The binding site on this hydrogenase maturation protease, from the Parcubacteria group, mixes oily and charged surfaces. Its helices present leucines between basic side chains, and a strongly acidic loop runs alongside. A nanobody has to cover the hydrophobic part while leaving the charges with partners or access to water. All structures and outcomes described here are computed, and none has been measured.

Target sequence: MDILVFGNTVYEPDSLPLKVLPDLRRQLPGNRFLTLDPNEEWDISGDLIVIDTVINLSEPTIFKSLNAFQTSPRCSTHDFDALAQLRLLDKLGRIGRVTVIGLPPQMSEAAASDFIATVLAEL

Starting nanobody: QVQLQESGGGVVGPGGSLRLACAFSGRTDGFYAMAWFRQTPGEERDFVAAINFRNGKLSYGDFVEGRFTITRDNAKNTVNLQMNFLKPEDTADYYCAAAVPVSGTKLKLYWGQGTQVTVSS

The two are predicted to dock like this:
């Protein structure tokens, strides 16, 4: 499973997905975890899981499509260019179904890791 | 090196028309697709239109509703966006993007600097 992890280590509220990434790689070695940005070569195709921080969430939330994620009231601080790139790839037919795991930024690393692992086991 | 330069932005009244152009240069052989996005302050970039260079397929954002047309001009190395029946909500910075193959199935995306469209009064 290709899993795209968004985040910015410099901006603290946007760092949670990157902080849990080492634990996720250890727990879920059968998955390909990718930390891509707009200036990198994107090697993604097929169905995709996205993990991102969403400031307005009070609890972790699963968005079943890019449209559901894009239209939700939120104030995300991740790179807008990365999301626009995903939307372009989707319109070009280069990716399949996208599921977004949205994390509240104040969620503990342990809780976030456990939630993500649970969600991925049920997919 | 891929370079993208948007032009054609400006101020127009409601119901008016504008034609945006994106001049592209660099590794122009092997482009996969080009697209237009738009952005208002504090919001994410929204998809406007795309043209797939491999098969000619056109795609439009839902808000376009037949008002915009994306075309490619091979002689000028431009991708153009004809915008008709403009509404105040079309006011935004418009960005050109290019998807370029780099190896195998990998794509790299390039972005222009944007051109402002204002639909007022």

Residues are numbered sequentially along each chain, without an antibody numbering scheme. At the start, the binder's CDR1 and framework cover target A84, L88 and L92, and framework residues E44 and R45 form salt bridges with target R74 and D81. CDR3 lies along the acidic loop, from target E41 to D43. Each candidate is compared with the working design, the best so far.

## Candidate 1: Y32R

The predicted effect of Y32R in CDR1 is negative. The tyrosine packs against target L92 and R94, whereas the arginine variant cannot be placed with confidence. Trading a flat ring for a flexible cation probably uncovers the leucine and brings like charges together.

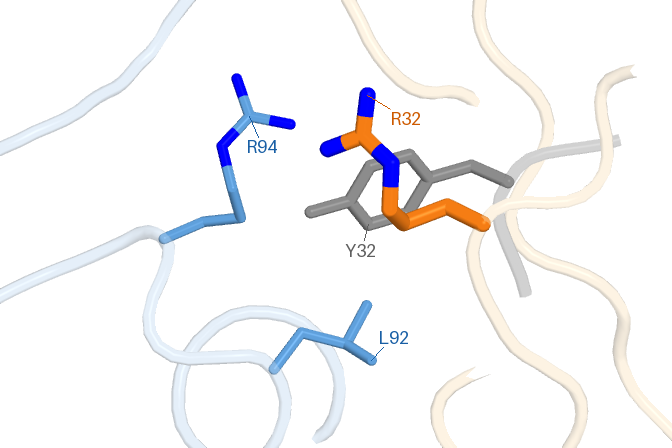
Y32R with target L92 and R94, showing the old side chain in gray, the new one in orange and target residues in blue. These views use one predicted model apiece and draw its polar contacts as dashes; the text counts only contacts that most of the models share.

## Candidate 2: L107G

L107G in CDR3 scores below the working design. The leucine rests on target R94 while its backbone hydrogen-bonds to that of target W42. With glycine, the binding mode is uncertain. Glycine could form the same bond, so lost packing and a floppier loop are the likelier causes.

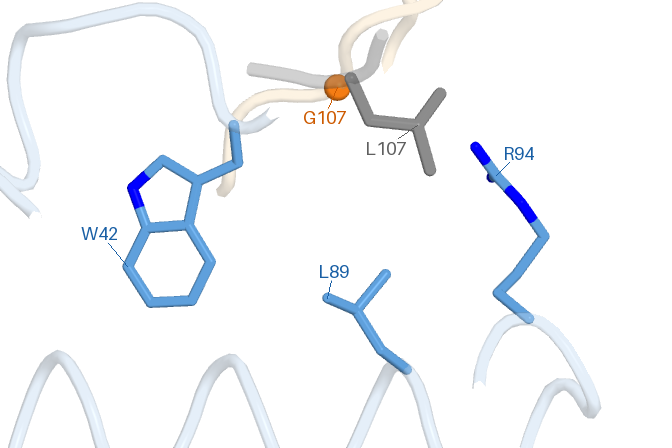
L107G with target W42, L89 and R94.

## Candidate 3: S59V+L109T

With S59V+L109T, the nanobody is more likely to bind, by the model. In CDR2, serine only grazes target K91, while valine packs against it, plausibly using the lysine's hydrocarbon stem. In CDR3, threonine keeps the leucine's contact with target Q85 but gives up L88. This comparison cannot divide the credit, and both substitutions enter the working design.

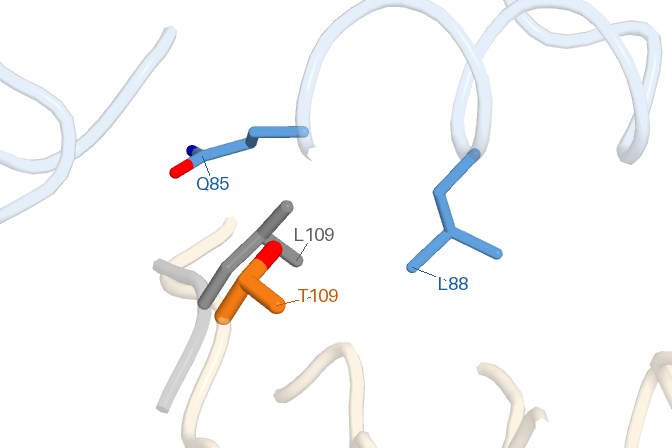
L109T with target Q85 and L88.

## Candidate 4: A50W+T105L

A50W+T105L is predicted to impair binding severely, and no reliable complex emerges. A50 in CDR2 sits at the edge of target L88 and L92, where tryptophan may not fit. T105 in CDR3 hydrogen-bonds to target D43 and, through a backbone bond, to R94; leucine has no hydroxyl to offer. Either change could be responsible.

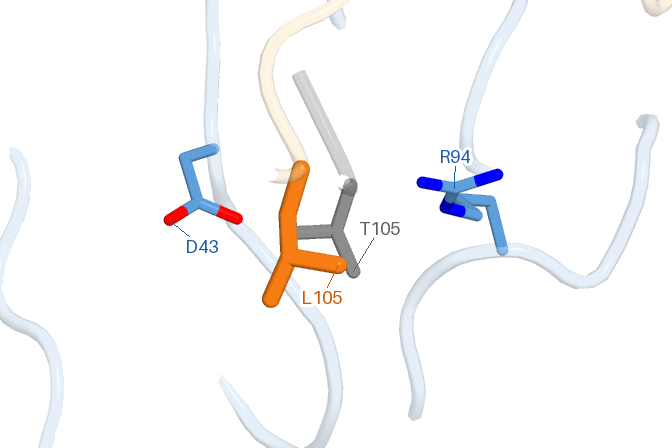
T105L, laid onto the earlier design's pose, with target D43 and R94.

## Candidate 5: L107Y

L107Y scores about level with the working design, which is kept. Tyrosine preserves the backbone bond to target W42 and packs on L89 instead of R94. Meanwhile, binder T105 loses its bond to R94, and binder K106 loses contact with target E41. The gains and losses seem to cancel.

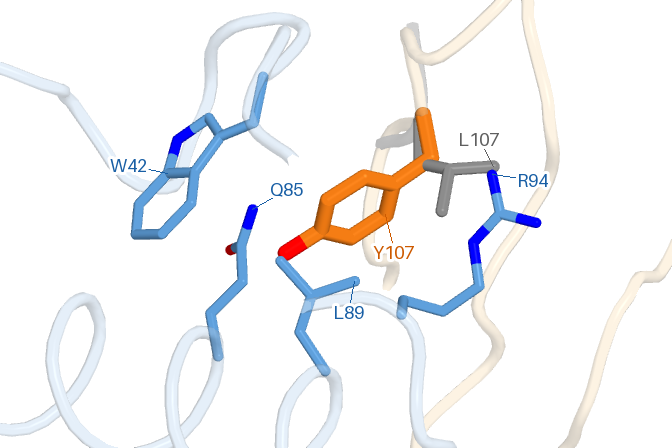
L107Y with target W42, Q85, L89 and R94.

## Candidate 6: V102Y

V102Y in CDR3 makes the design less likely to bind, by the model. Valine packs against target E41, but tyrosine finds no lasting partner. The backbone bond between binder L107 and target W42 also disappears, suggesting that the larger ring disturbs the loop.

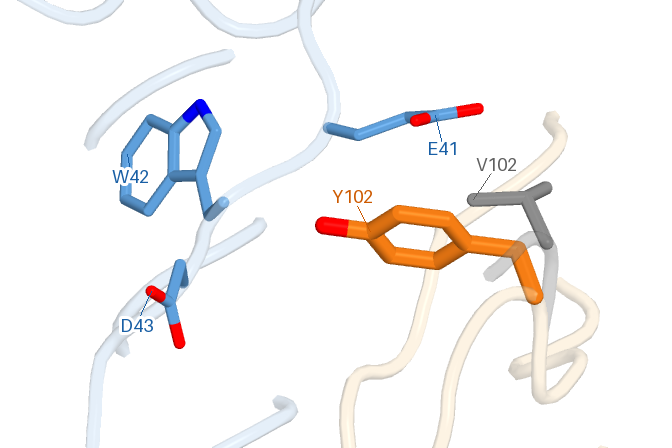
V102Y with target E41, W42 and D43.

## Candidate 7: A35G

For A35G in CDR1, the predicted effect is negative. The alanine methyl lightly touches target L88, and glycine makes no consistent contact. Even this small group may help fill the interface or steady the binder's strand.

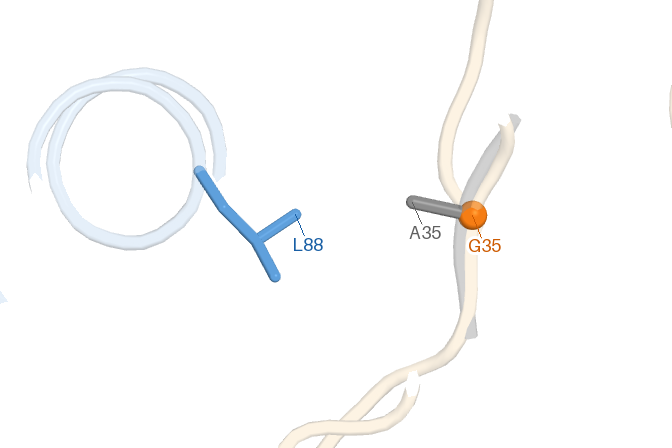
A35G with target L88.

## Candidate 8: T109L

T109L, a return to the starting residue, scores below the working design. Leucine keeps target Q85 and regains L88, so the added contact does not explain the result. Since V59 is unchanged, the comparison does show that threonine is preferred to leucine in this background.

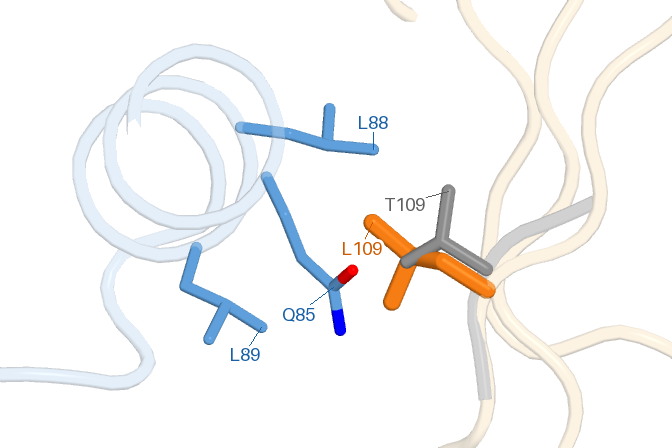
T109L with target Q85, L88 and L89.

## Candidate 9: V59D+T105L

The predicted effect of V59D+T105L is strongly negative, and the pose is unresolved. Aspartate replaces the valine packed on target K91, while leucine again removes the hydroxyl next to target D43. A possible attraction to the lysine does not rescue the pair. T105L now features in two poor candidates, but never alone, so its role remains unproven.

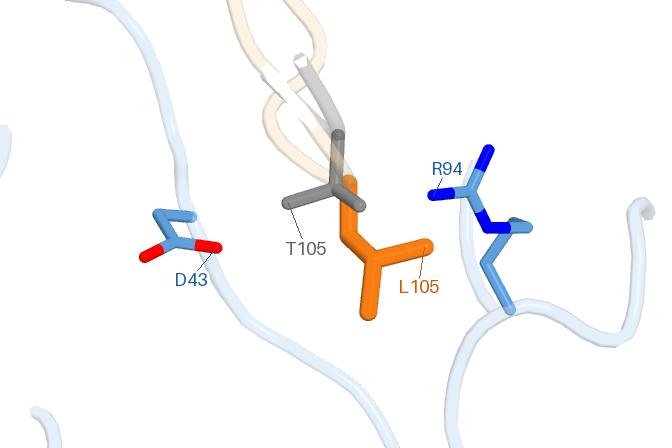
T105L with target D43 and R94.

## Candidate 10: K108Y+T109Y

K108Y+T109Y falls far below the working design in the predictions. Beforehand, K108 brushes target N39 and T109 packs on target Q85; afterward, there is no dependable pose. Adjacent rings may crowd CDR3, or the loss of positive charge near the acidic loop may matter.

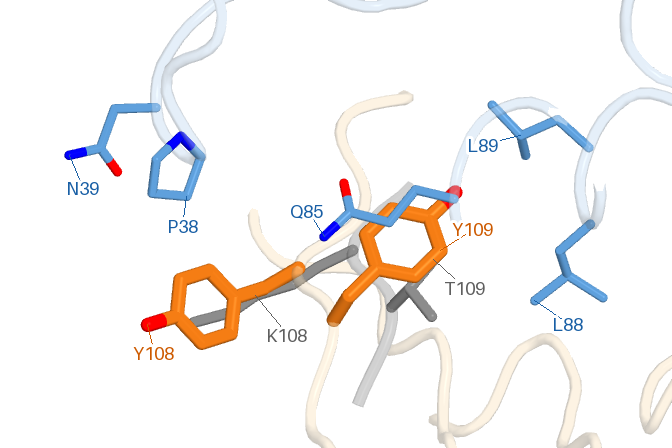
K108Y+T109Y with target P38, N39, Q85, L88 and L89.

## Candidate 11: Y32R

Tried on the current working design, Y32R is predicted to impair binding sharply. Here the tyrosine packs on target L92, and arginine again leaves the complex ill-defined. The result in two backgrounds suggests that this leucine is better covered by a ring than by a charged chain.

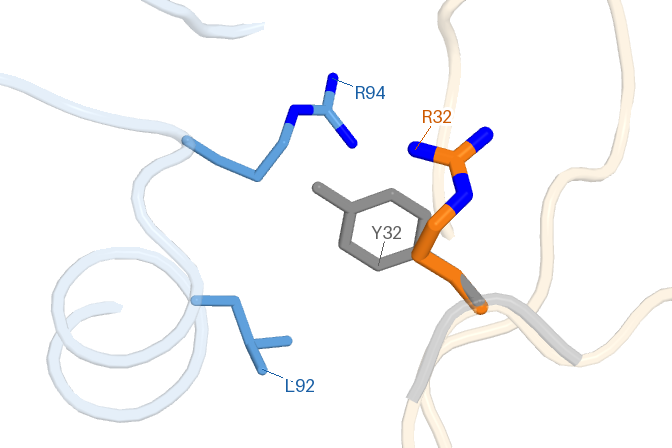
Y32R with target L92 and R94.

## Candidate 12: V59Y

V59Y is much less likely to bind, by the model. The valine's packing on target K91 gives way to an uncertain pose. Aromatic rings can stack against lysine, but this spot may only have room for a compact side chain.

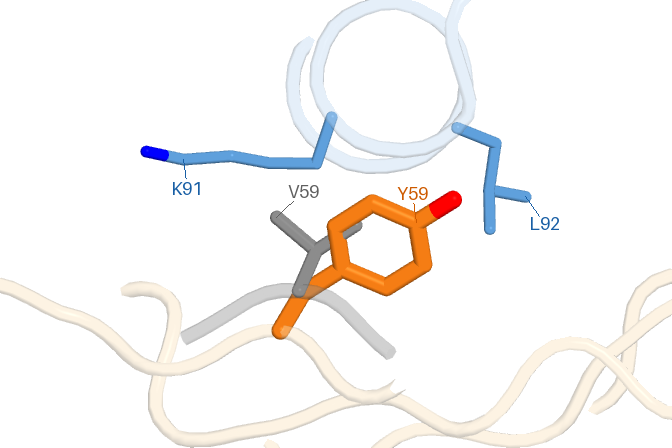
V59Y with target K91 and L92.

## Candidate 13: N52D

N52D in CDR2 is predicted to improve binding and joins the working design. Asparagine makes only glancing contact with target L92, whereas aspartate packs against it. The two are nearly the same shape, so the new negative charge may suit the neighborhood of target K91 and R94, although no salt bridge from D52 appears.

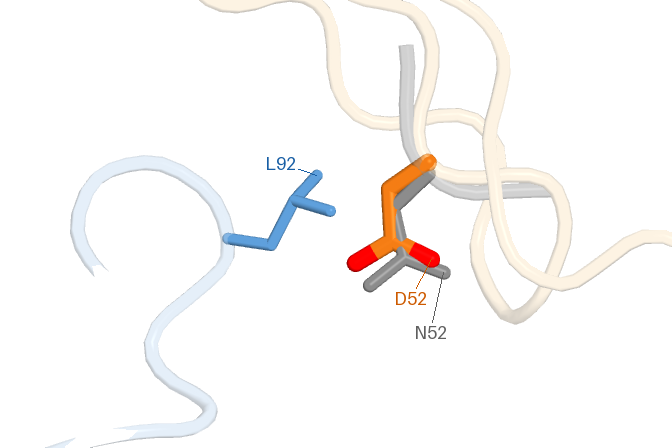
N52D with target L92.

## Candidate 14: K108T

K108T has a strongly negative predicted effect. The lysine skims target N39, E40 and E41, while threonine leaves that loop and just reaches target Q85. Binder R45 gains a salt bridge to target D81, but this does not compensate. Lysine's value probably lies in attraction to the acidic loop, which needs little direct contact.

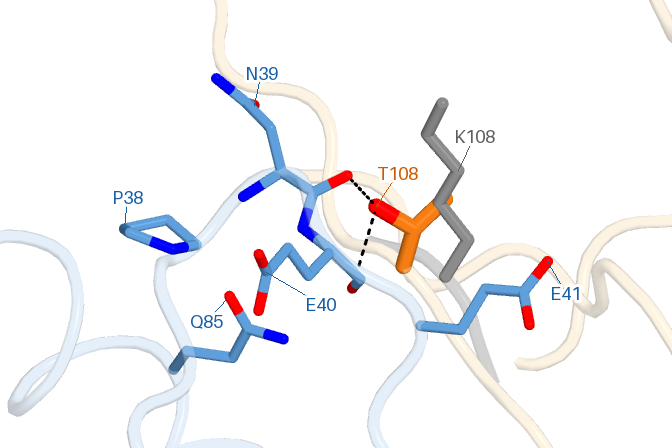
K108T with target P38, N39, E40, E41 and Q85.

## Candidate 15: A50H+K108I

A50H+K108I scores far below the working design and yields no trustworthy pose. Histidine adds a polar ring where alanine borders target L88 and L92, and isoleucine removes the charge beside target E40 and E41. Losing the lysine was already costly on its own, so the effect of histidine is unclear.

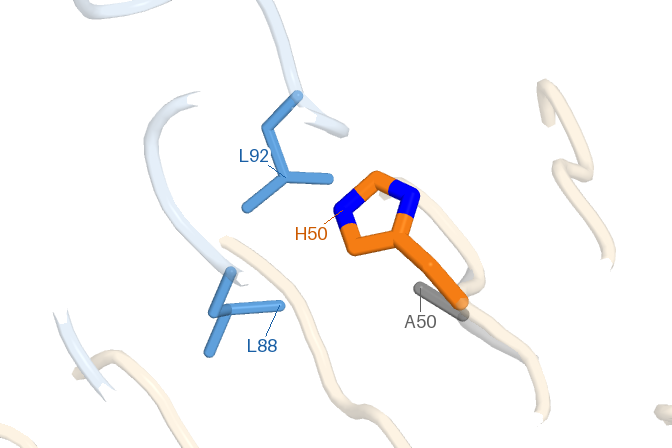
A50H, laid onto the earlier design's pose, with target L88 and L92.

## Candidate 16: T109F

The predicted effect of T109F is positive, and it is carried forward. Threonine packs only on target Q85, while phenylalanine also reaches W42 and L89. Elsewhere, binder Y32 and E44 gain packing on target R94 and R74, and binder R45 forms its salt bridge with D81.

Hydrophobicity alone is an unlikely explanation, since leucine scored below threonine. The ring's shape and reach seem to matter, linking the target's loop and helix. Tyrosine here was tried only together with the loss of K108, so that result says little about rings at this position.

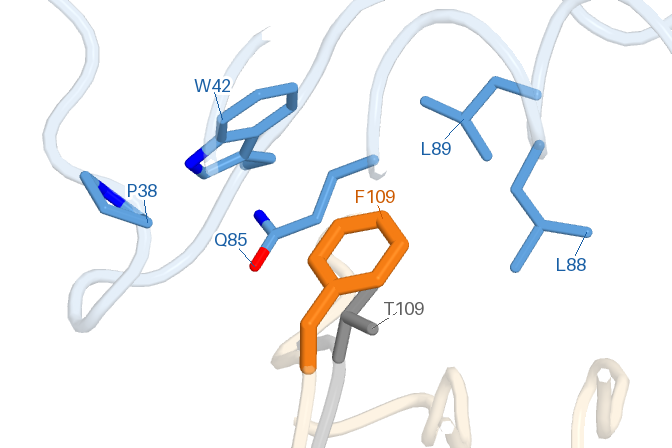
T109F with target P38, W42, Q85, L88 and L89.

## The final design

The best design overall is candidate 16, which carries N52D+S59V+L109F relative to the start. It scores far above the starting nanobody, and its predicted interface is confident.

Final sequence: QVQLQESGGGVVGPGGSLRLACAFSGRTDGFYAMAWFRQTPGEERDFVAAIDFRNGKLVYGDFVEGRFTITRDNAKNTVNLQMNFLKPEDTADYYCAAAVPVSGTKLKFYWGQGTQVTVSS

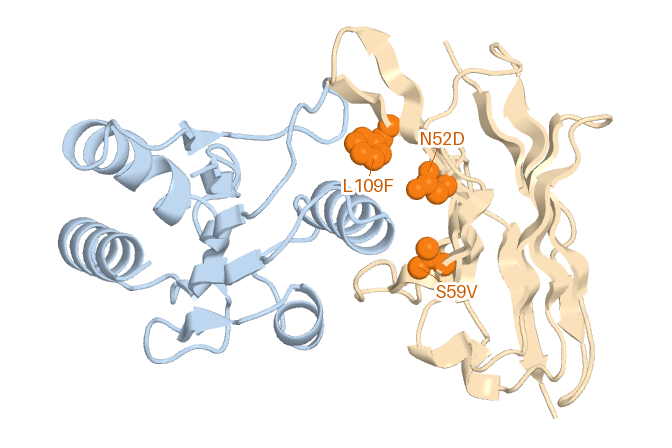
The whole final complex, with the target in pale blue, the binder in pale orange and side chains that differ from the start as orange spheres.

## What this target wants

On the helical face, the predictions favor close, mostly nonpolar cover. Binder Y32, A33, A35 and F37 cover target A84, L88 and L92, while F47 and a compact V59 meet target K91. Aspartate is preferred to asparagine at binder 52, beside target L92. At the rim, binder E44 and R45 pair with target R74 and D81, though neither was varied.

In CDR3, the predictions favor phenylalanine at 109 to span target W42, Q85 and L89, lysine at 108 near the acidic loop, and valine at 102 against target E41. Position 107 takes leucine or tyrosine, both of which keep the backbone bond to W42. T105 supplies hydrogen bonds to target D43 and R94.

The substitutions to avoid, by the model, are arginine at binder 32, glycine at 35 or 107, tyrosine at 59 or 102, and loss of the lysine at 108. Bulky residues at 50, aspartate at 59 and leucine at 105 are also suspect, but they were tried only in pairs.